Side-chain swaps in an antibody against a bacterial DUF3806 protein

The target, a bacterial DUF3806 domain-containing protein: MKAQVTFETDFFQPVAGEEEKTNPGRFGQALAEWLQTQLRKRGVEVEGIIPEDFGWVVMVSRRPFMLWLGCGNTDGSTTEWSIFPVAEPSLLQRLFKPQTIRPAVDALWEHVKAIVPSIPLVRGITWE

The starting antibody Fv: VH: QVQLVQSGAEVKKPGASVKVSCKASGYTFTDYWMNWVRQAPGQGLEWIGVIDPEDGEFWLDQKFKDRVTITVDKSTSTAYMELSSLRSEDTAVYYCARRRRRRSAFDYWGQGTLVTVSS VL: EIVLTQSPATLSLSPGERATLSCRASESLSEVFSNFLNWFQQKPGQPPKLLIHAASSLHSGVPSRFSGSGSGTDFTLTISSLEPEDFAVYFCQQNLKLPPTFGGGTKVEIK

The two are predicted to dock like this:
């Protein structure tokens, strides 16, 4: 089951140089940094944030499988944002049963559900 | 002026190994992931694996995991792919291709290395 | 792994005509912000060249006669008016999941 949340806020602004790391009109660094901070405050280990072509990744763990949050915007928007969880197999994950993935994704998503309403100036939160 | 220059064509017998090199220039080698893709004559493209040159972490397609080794030499900005236990169906052009991130497109490709496996 | 099915296998057209190429994925390539589907052009004896990333974004230096569209599992590459240099093989490729996979290709050939 794919999960996502979409919301609006003016709180997260483009960071200078960000589009060179992503693509023109693709933001999310400020959101990813904020999420990293909030997750760490809740006791979640976060390895860091990583740029992507679509926006930014909050990398939670790389082992035993990759677990991360994707962060980005509607193309060009500085007010419309989305977050979605991802779990991906790694070479090591091929040695573990797939059923260990779902509980980890669900646990991460529960943290996101607690955090998103606290985004300054947030409105229009839609969960899927 | 990004360039990926591959080693020359190889002719091999079944059971042998081949090591293809891919020398990068015009960009910071460790900032981009290096992929290997092959194309049998008249056929489509087949992904073999990827390596992150920064730390040497790699991922291989399941069908190659027992026969392929992917490595890098940061000092020469060169990636290597070695395929062992060659079979006639391994005859293909082997390409290196870089990508910026895990989900980025392959934006630059090497010229290709023809590996012919025949008895 | 995600299977990409391209159609038609061969498209025979004349210069100046519109080409429409289809790529279908065995599962959705869409995440909220992006469609992880790329298009490549390949001429004989040459490596593939990137045309379009994220389904619809033109790669630097690619002529505006190329465009991409689609989402979910259905994607289209359009060449609005074929030039002589556009007769080639075109591949779609997904980068949503490992392993990245390629479509079987559509050959655009001169009629």
């Amino acid at each position: 089951m794919k999960a996502q949340v979409t919301f609006e806020t003016d709180f997260f602004q483009p960071v200078a140089g960000e589009e060179e790391k992503t693509n023109p009109g693709r933001f999310g660094q400020a959101l990813a940094e904020w999420l990293q901070t909030q997750l760490r405050k809740r006791g979640v280990e976060v390895e860091g944030i990583i740029p992507e072509d679509f926006g930014w990744v909050v990398m939670v763990s790389r082992r035993p499988f990759m677990l991360w949050l994707g962060c980005g915007n509607t193309d060009g928007s500085t007010t419309e944002w989305s977050i979605f969880p991802v779990a991906e197999p790694s070479l090591l994950q091929r040695l573990f049963k797939p059923q260990t993935i779902r509980p980890a994704v669900d646990a991460l998503w529960e943290h996101v559900k607690a955090i998103v309403p606290s985004i300054p100036l947030v409105r229009g939160i839609t969960w899927e | 002026q990004v360039q990926l220059v591959q080693s020359g064509a190889e002719v091999k017998k079944p059971g042998a190994s081949v090591k293809v090199s891919c020398k990068a220039s015009g960009y910071t080698f460790t900032d981009y992931w290096m992929n290997w893709v092959r194309q049998a004559p008249g056929q489509g493209l087949e992904w073999i694996g990827v390596i992150d040159p920064e730390d040497g972490e790699f991922w291989l397609d399941q069908k190659f995991k027992d026969r392929v080794t992917i490595t890098v030499d940061k000092s020469t900005s060169t990636a290597y792919m070695e395929l062992s236990s060659l079979r006639s169906e391994d005859t293909a052009v082997y390409y290196c291709a870089r990508r910026r991130r895990r989900r980025s497109a392959f934006d630059y490709w090497g010229q290709g290395t023809l590996v012919t496996v025949s008895s | 792994e995600i299977v990409l099915t391209q159609s038609p296998a061969t498209l025979s057209l004349s210069p100046g005509e519109r080409a429409t190429l289809s790529c279908r994925a065995s599962e959705s390539l869409s995440e909220v912000f992006s469609n992880f589907l790329n298009w490549f052009q390949q001429k004989p004896g040459q490596p593939p060249k990137l045309l379009i990333h994220a389904a619809s974004s033109l790669h630097s230096g690619v002529p505006s006669r190329f465009s991409g569209s689609g989402s979910g599992t259905d994607f289209t590459l359009t060449i609005s008016s074929l030039e002589p240099e556009d007769f080639a093989v075109y591949f779609c490729q997904q980068n949503l999941k490992l392993p990245p996979t390629f479509g079987g290709g559509t050959k655009v050939e001169i009629k």

Numbering runs sequentially along each chain. Antibody residues are marked heavy or light, and unmarked residues are the target's. Every structure and outcome here is predicted, and none is measured.

Two loops make the starting interface. In CDR-H3, heavy R100 and heavy R101 hydrogen-bond to the backbone around K21, while heavy R102 and heavy R103 form salt bridges with E88. CDR-L1 lies against a patch containing F54 and F84. Each round is compared with the incumbent, the best design so far.

What does heavy S104L do in CDR-H3?

Result: Computed binding goes down sharply. The serine hydrogen-bonds to D53, whereas the leucine variant finds no reliable pose. A small hydroxyl probably suits this carboxylate better than a branched hydrocarbon.

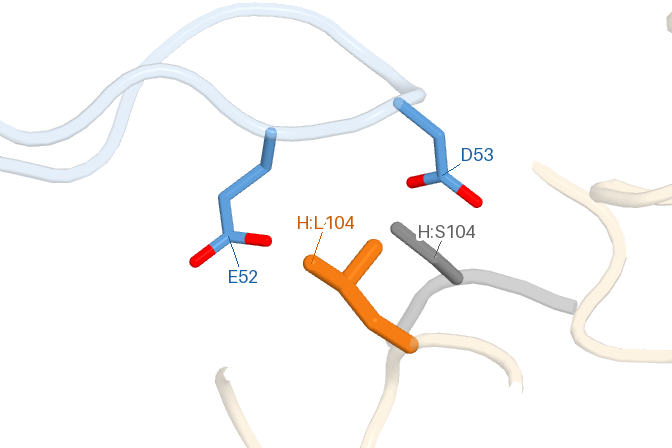
Heavy S104L near target E52 and D53, with the old side chain gray, the new one orange and target residues blue. Dashes in these pictures mark polar contacts in a single prediction; only those that persist from model to model count as bonds in the text.

What about light F33I in CDR-L1?

Result: Predicted affinity increases greatly, giving a new incumbent. Isoleucine keeps the backbone bond to R26 and the packing on F54, G72 and F84, but gives up C71, N73 and S82. Elsewhere, heavy E57 gains R63, L91 and L92, while heavy R100 and heavy R101 lose backbone bonds around K21. The smaller side chain may let the whole antibody settle differently.

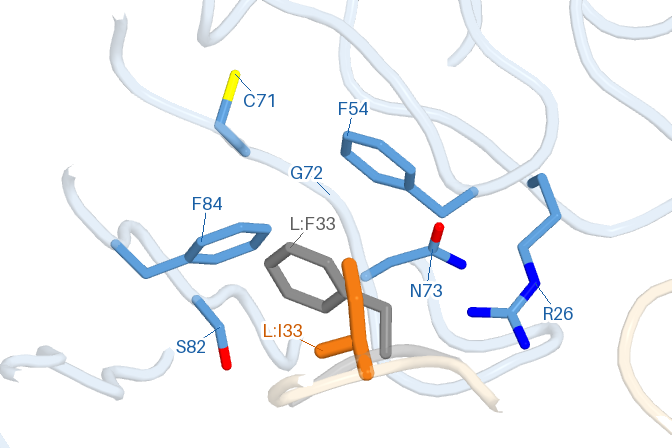
Light F33I with target R26, F54, C71, G72, N73, S82 and F84.

How does heavy E57A fare in CDR-H2?

Result: It scores far below the incumbent. Alanine still packs on L91 and L92, but the salt bridges to R63 and R94 disappear, and heavy R103 leaves F54. In this pose, the negative charge appears to be what matters.

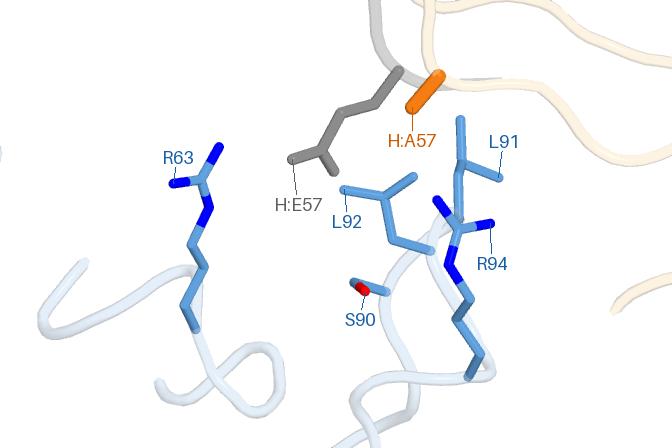
Heavy E57A with target R63, S90, L91, L92 and R94.

What follows from heavy A105P in CDR-H3?

Result: The variant is predicted to bind much more weakly. Alanine's backbone hydrogen-bonds to D53, which proline, lacking an amide hydrogen, only grazes. Heavy E57 also loses R94, heavy R100 loses P51 and heavy R101 loses I50. With its present neighbours, the loop seems to accommodate proline poorly.

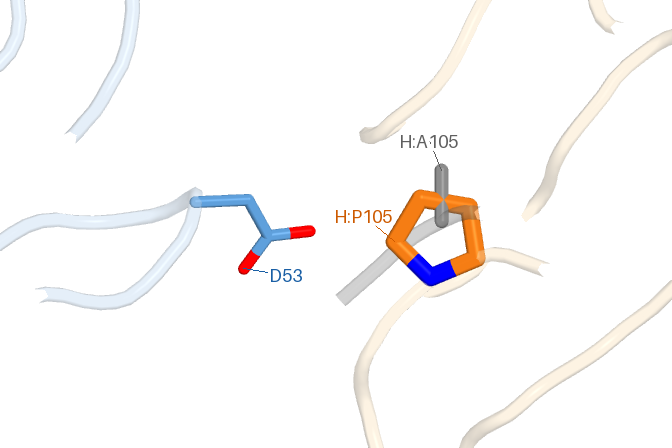
Heavy A105P beside target D53.

What if heavy D52N, heavy R99T and heavy R102L come together?

Result: The trio underperforms in silico. The first two positions, in CDR-H2 and CDR-H3, make little or no contact before or after. Heavy R102 loses its E88 salt bridge and P89 backbone bond, and the leucine merely brushes E52. The pose shifts, bringing heavy W59 onto R62 and M66 and parting heavy E57 from R63. No single swap can be blamed.

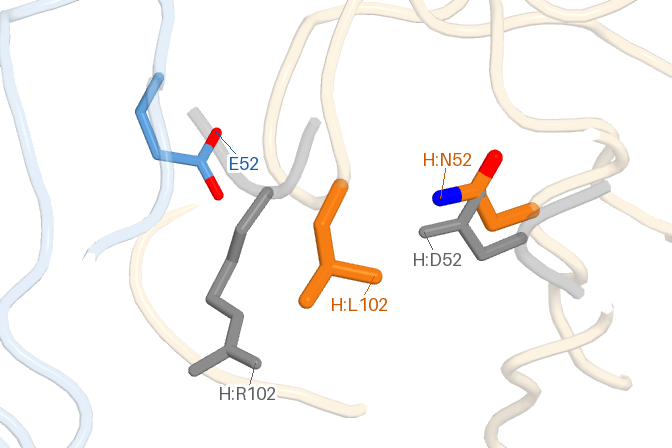
Heavy R102L and heavy D52N near target E52, with the old binder laid onto the new pose.

And heavy R102L paired with light E31R in CDR-L1?

Result: Computed binding is about level, so the incumbent stays. This time the leucine packs against V57, M59, M66 and W68, and its backbone bonds to E52. Light E31 had a salt bridge to K2, but the arginine only skims Q4 and F84. New hydrophobic packing may offset the lost charge pairs.

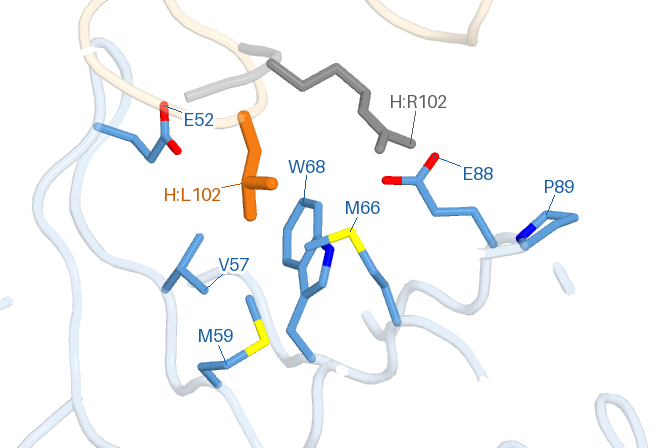
Heavy R102L with target E52, V57, M59, M66, W68, E88 and P89.

What comes of heavy D55Q, heavy E57Q and light V32L?

Result: Predicted affinity decreases steeply, and no dependable pose emerges. Heavy D55 had no steady contact, heavy E57 paired with R63 and R94, and light V32 packed on Q4 and F84. Neutralising heavy E57 is a plausible cause, given the alanine round, but crowding by the leucine could contribute.

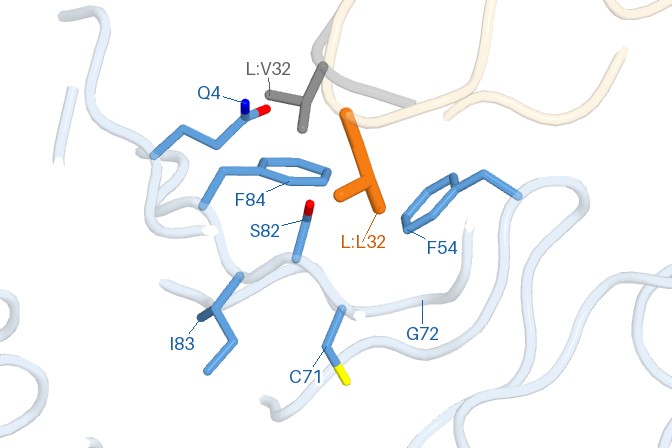
Light V32L with target Q4, F54, C71, G72, S82, I83 and F84.

How does light L98D play out in CDR-L3?

Result: It scores below the incumbent. Both side chains make only glancing contact with L91, so local contacts explain little, although heavy E57 loses R94 and heavy R103 loses F54. A carboxylate may be unwelcome beside the target's leucine.

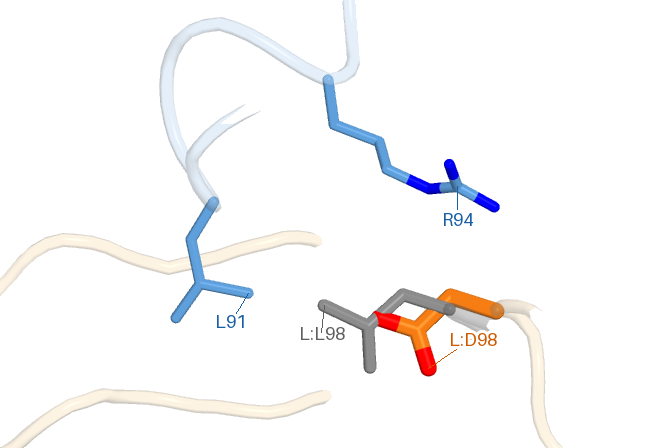
Light L98D with target L91 and R94.

What happens when heavy A105P joins light E31R?

Result: The pair outperforms the incumbent in silico and replaces it. Proline again gives up the D53 bond, and arginine drops the K2 salt bridge while still packing on F84. The pose shifts: heavy R100 regains the backbones of E20 and T22, and heavy E57 trades R63 for R62. Since proline alone did badly, the arginine makes the difference in this setting, perhaps by favoring the new pose.

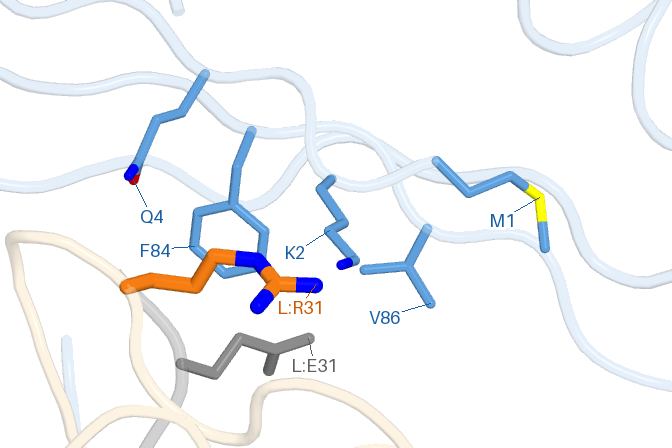
Light E31R with target M1, K2, Q4, F84 and V86.

What is the effect of heavy R103K with light F36Y?

Result: Computed binding goes down a long way, with no trustworthy pose. Heavy R103 packed on E52, F54 and W68 and formed a salt bridge with E88, while light F36, in CDR-L1, lay on F54 and F84. Lysine lacks arginine's flat guanidinium group, and tyrosine brings a hydroxyl to a nonpolar patch. Either could be responsible.

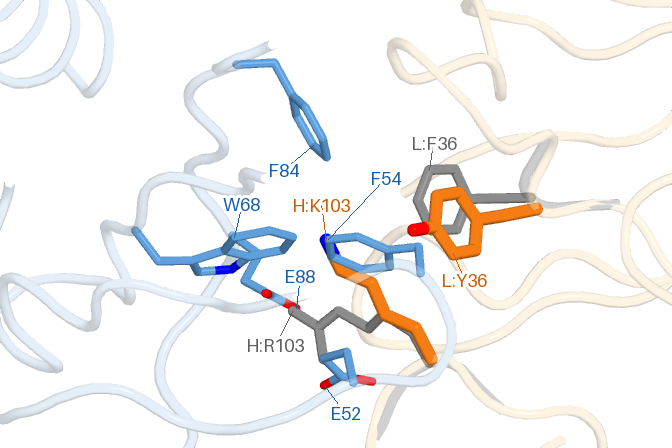
Heavy R103K and light F36Y with target E52, F54, W68, F84 and E88, the variant laid onto the earlier pose.

Where does light V32P lead?

Result: This variant is predicted to bind more weakly. Valine packs on S82 and makes a backbone hydrogen bond to Q4. Proline packs on both but loses that bond, probably because its nitrogen cannot donate one.

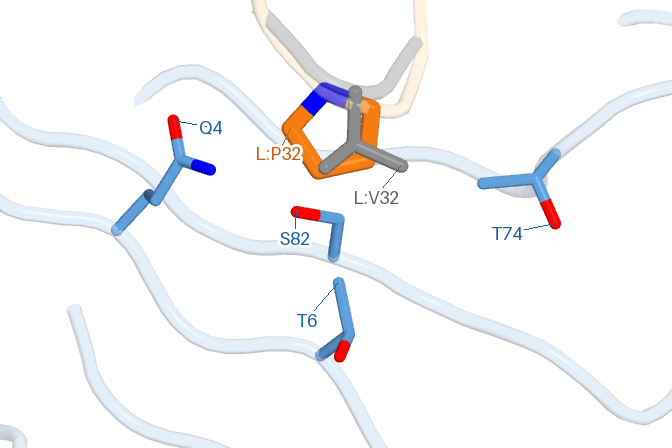
Light V32P with target Q4, T6, T74 and S82.

What does light F36M do?

Result: It underperforms badly in silico. The ring that rested on F54 and F84 becomes a flexible chain, and the model cannot place the antibody with confidence. Hydrophobicity alone seems insufficient.

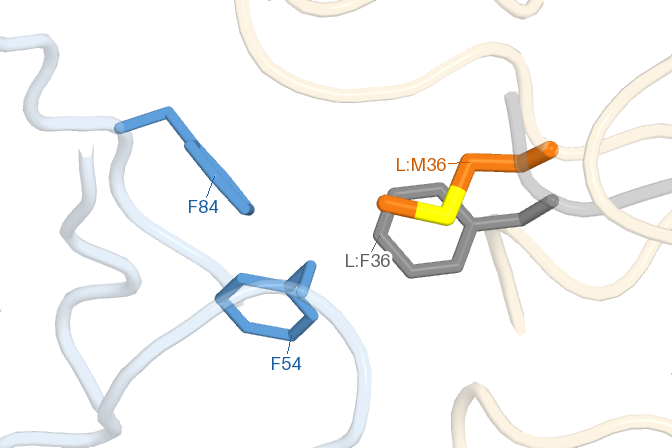
Light F36M with target F54 and F84.

And light V36 in its place, through light F36V?

Result: It scores far below the incumbent, again without a settled pose. Valine is probably too short to span F54 and F84. Together, the variants here suggest a need for a flat, nonpolar ring.

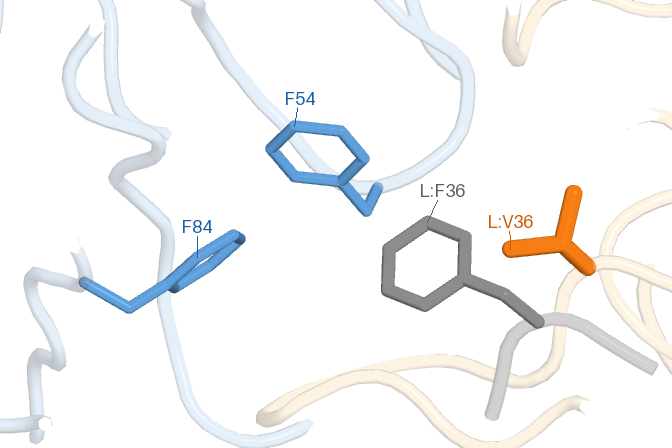
Light F36V with target F54 and F84.

How do heavy R100Y, heavy S104Y and light I33A fare together?

Result: Predicted affinity decreases greatly, and no credible pose remains. Heavy R100 bonded to N23 and the backbone from E20 to T22, and joined heavy S104 in holding D53. Light I33 packed against F54, F84 and C71 to N73. Tyrosines are likely poor substitutes in that polar network, and alanine fills less space, but the effects cannot be separated.

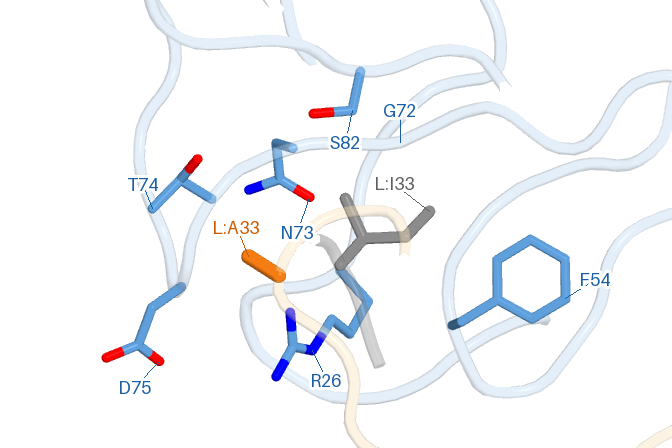
Light I33A with target R26, F54, G72, N73, T74, D75 and S82.

What about heavy W33F, light S34A and light L98Y?

Result: Computed binding goes up, and all three swaps are kept. Heavy position 33, in CDR-H1, has no steady contact either way. Light A34 packs on F54, which the serine hardly reached. Light Y98 keeps the backbone bond to E88 and moves its packing from E88 to L91. Light K97 gains a bond to the A87 backbone, while heavy E57 loses R62. Better nonpolar packing may explain the gain, though no swap is isolated.

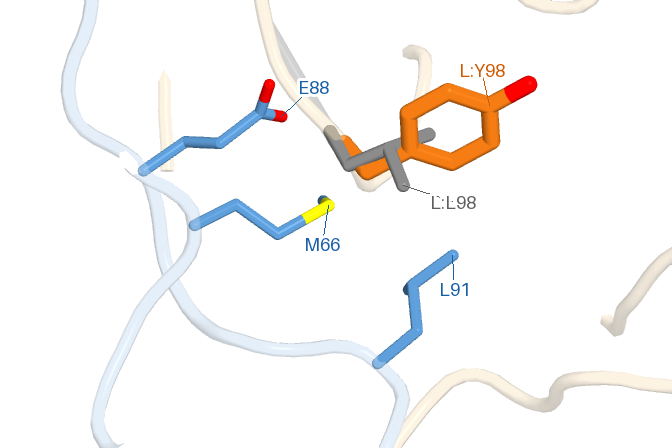
Light L98Y with target M66, E88 and L91.

This design is the best overall and is predicted to bind far more tightly than the start. It carries heavy W33F, heavy A105P, light E31R, light F33I, light S34A and light L98Y.

Its sequence: VH: QVQLVQSGAEVKKPGASVKVSCKASGYTFTDYFMNWVRQAPGQGLEWIGVIDPEDGEFWLDQKFKDRVTITVDKSTSTAYMELSSLRSEDTAVYYCARRRRRRSPFDYWGQGTLVTVSS VL: EIVLTQSPATLSLSPGERATLSCRASESLSRVIANFLNWFQQKPGQPPKLLIHAASSLHSGVPSRFSGSGSGTDFTLTISSLEPEDFAVYFCQQNLKYPPTFGGGTKVEIK

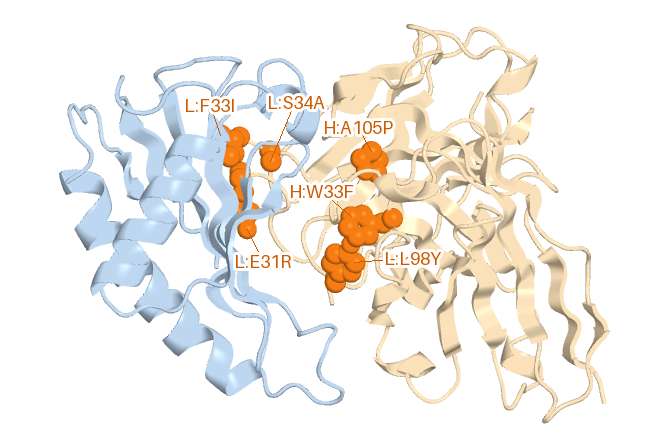
The final complex, with the target pale blue, the binder pale orange and side chains that differ from the start as orange spheres.

So what does this target want? Facing E52, D53, E88 and the backbone around K21, the predictions favor arginines at heavy 100 and heavy 103 and a small hydroxyl at heavy 104, although only the last was tested alone. Against F54 and F84, they favor phenylalanine at light 36 and isoleucine over phenylalanine at light 33, with light A34 alongside. Light 32 does better with a backbone free to bond to Q4, and light Y98 joins heavy W47 and heavy W59 on L91.

The predictions argue against leucine at heavy 104, methionine or valine at light 36, proline at light 32 and aspartate at light 98. Other preferences appear to depend on the pose: heavy P105 helps only in company with light R31, and the charge of heavy E57 matters while it faces the target's arginines, yet it makes no steady contact in the final model.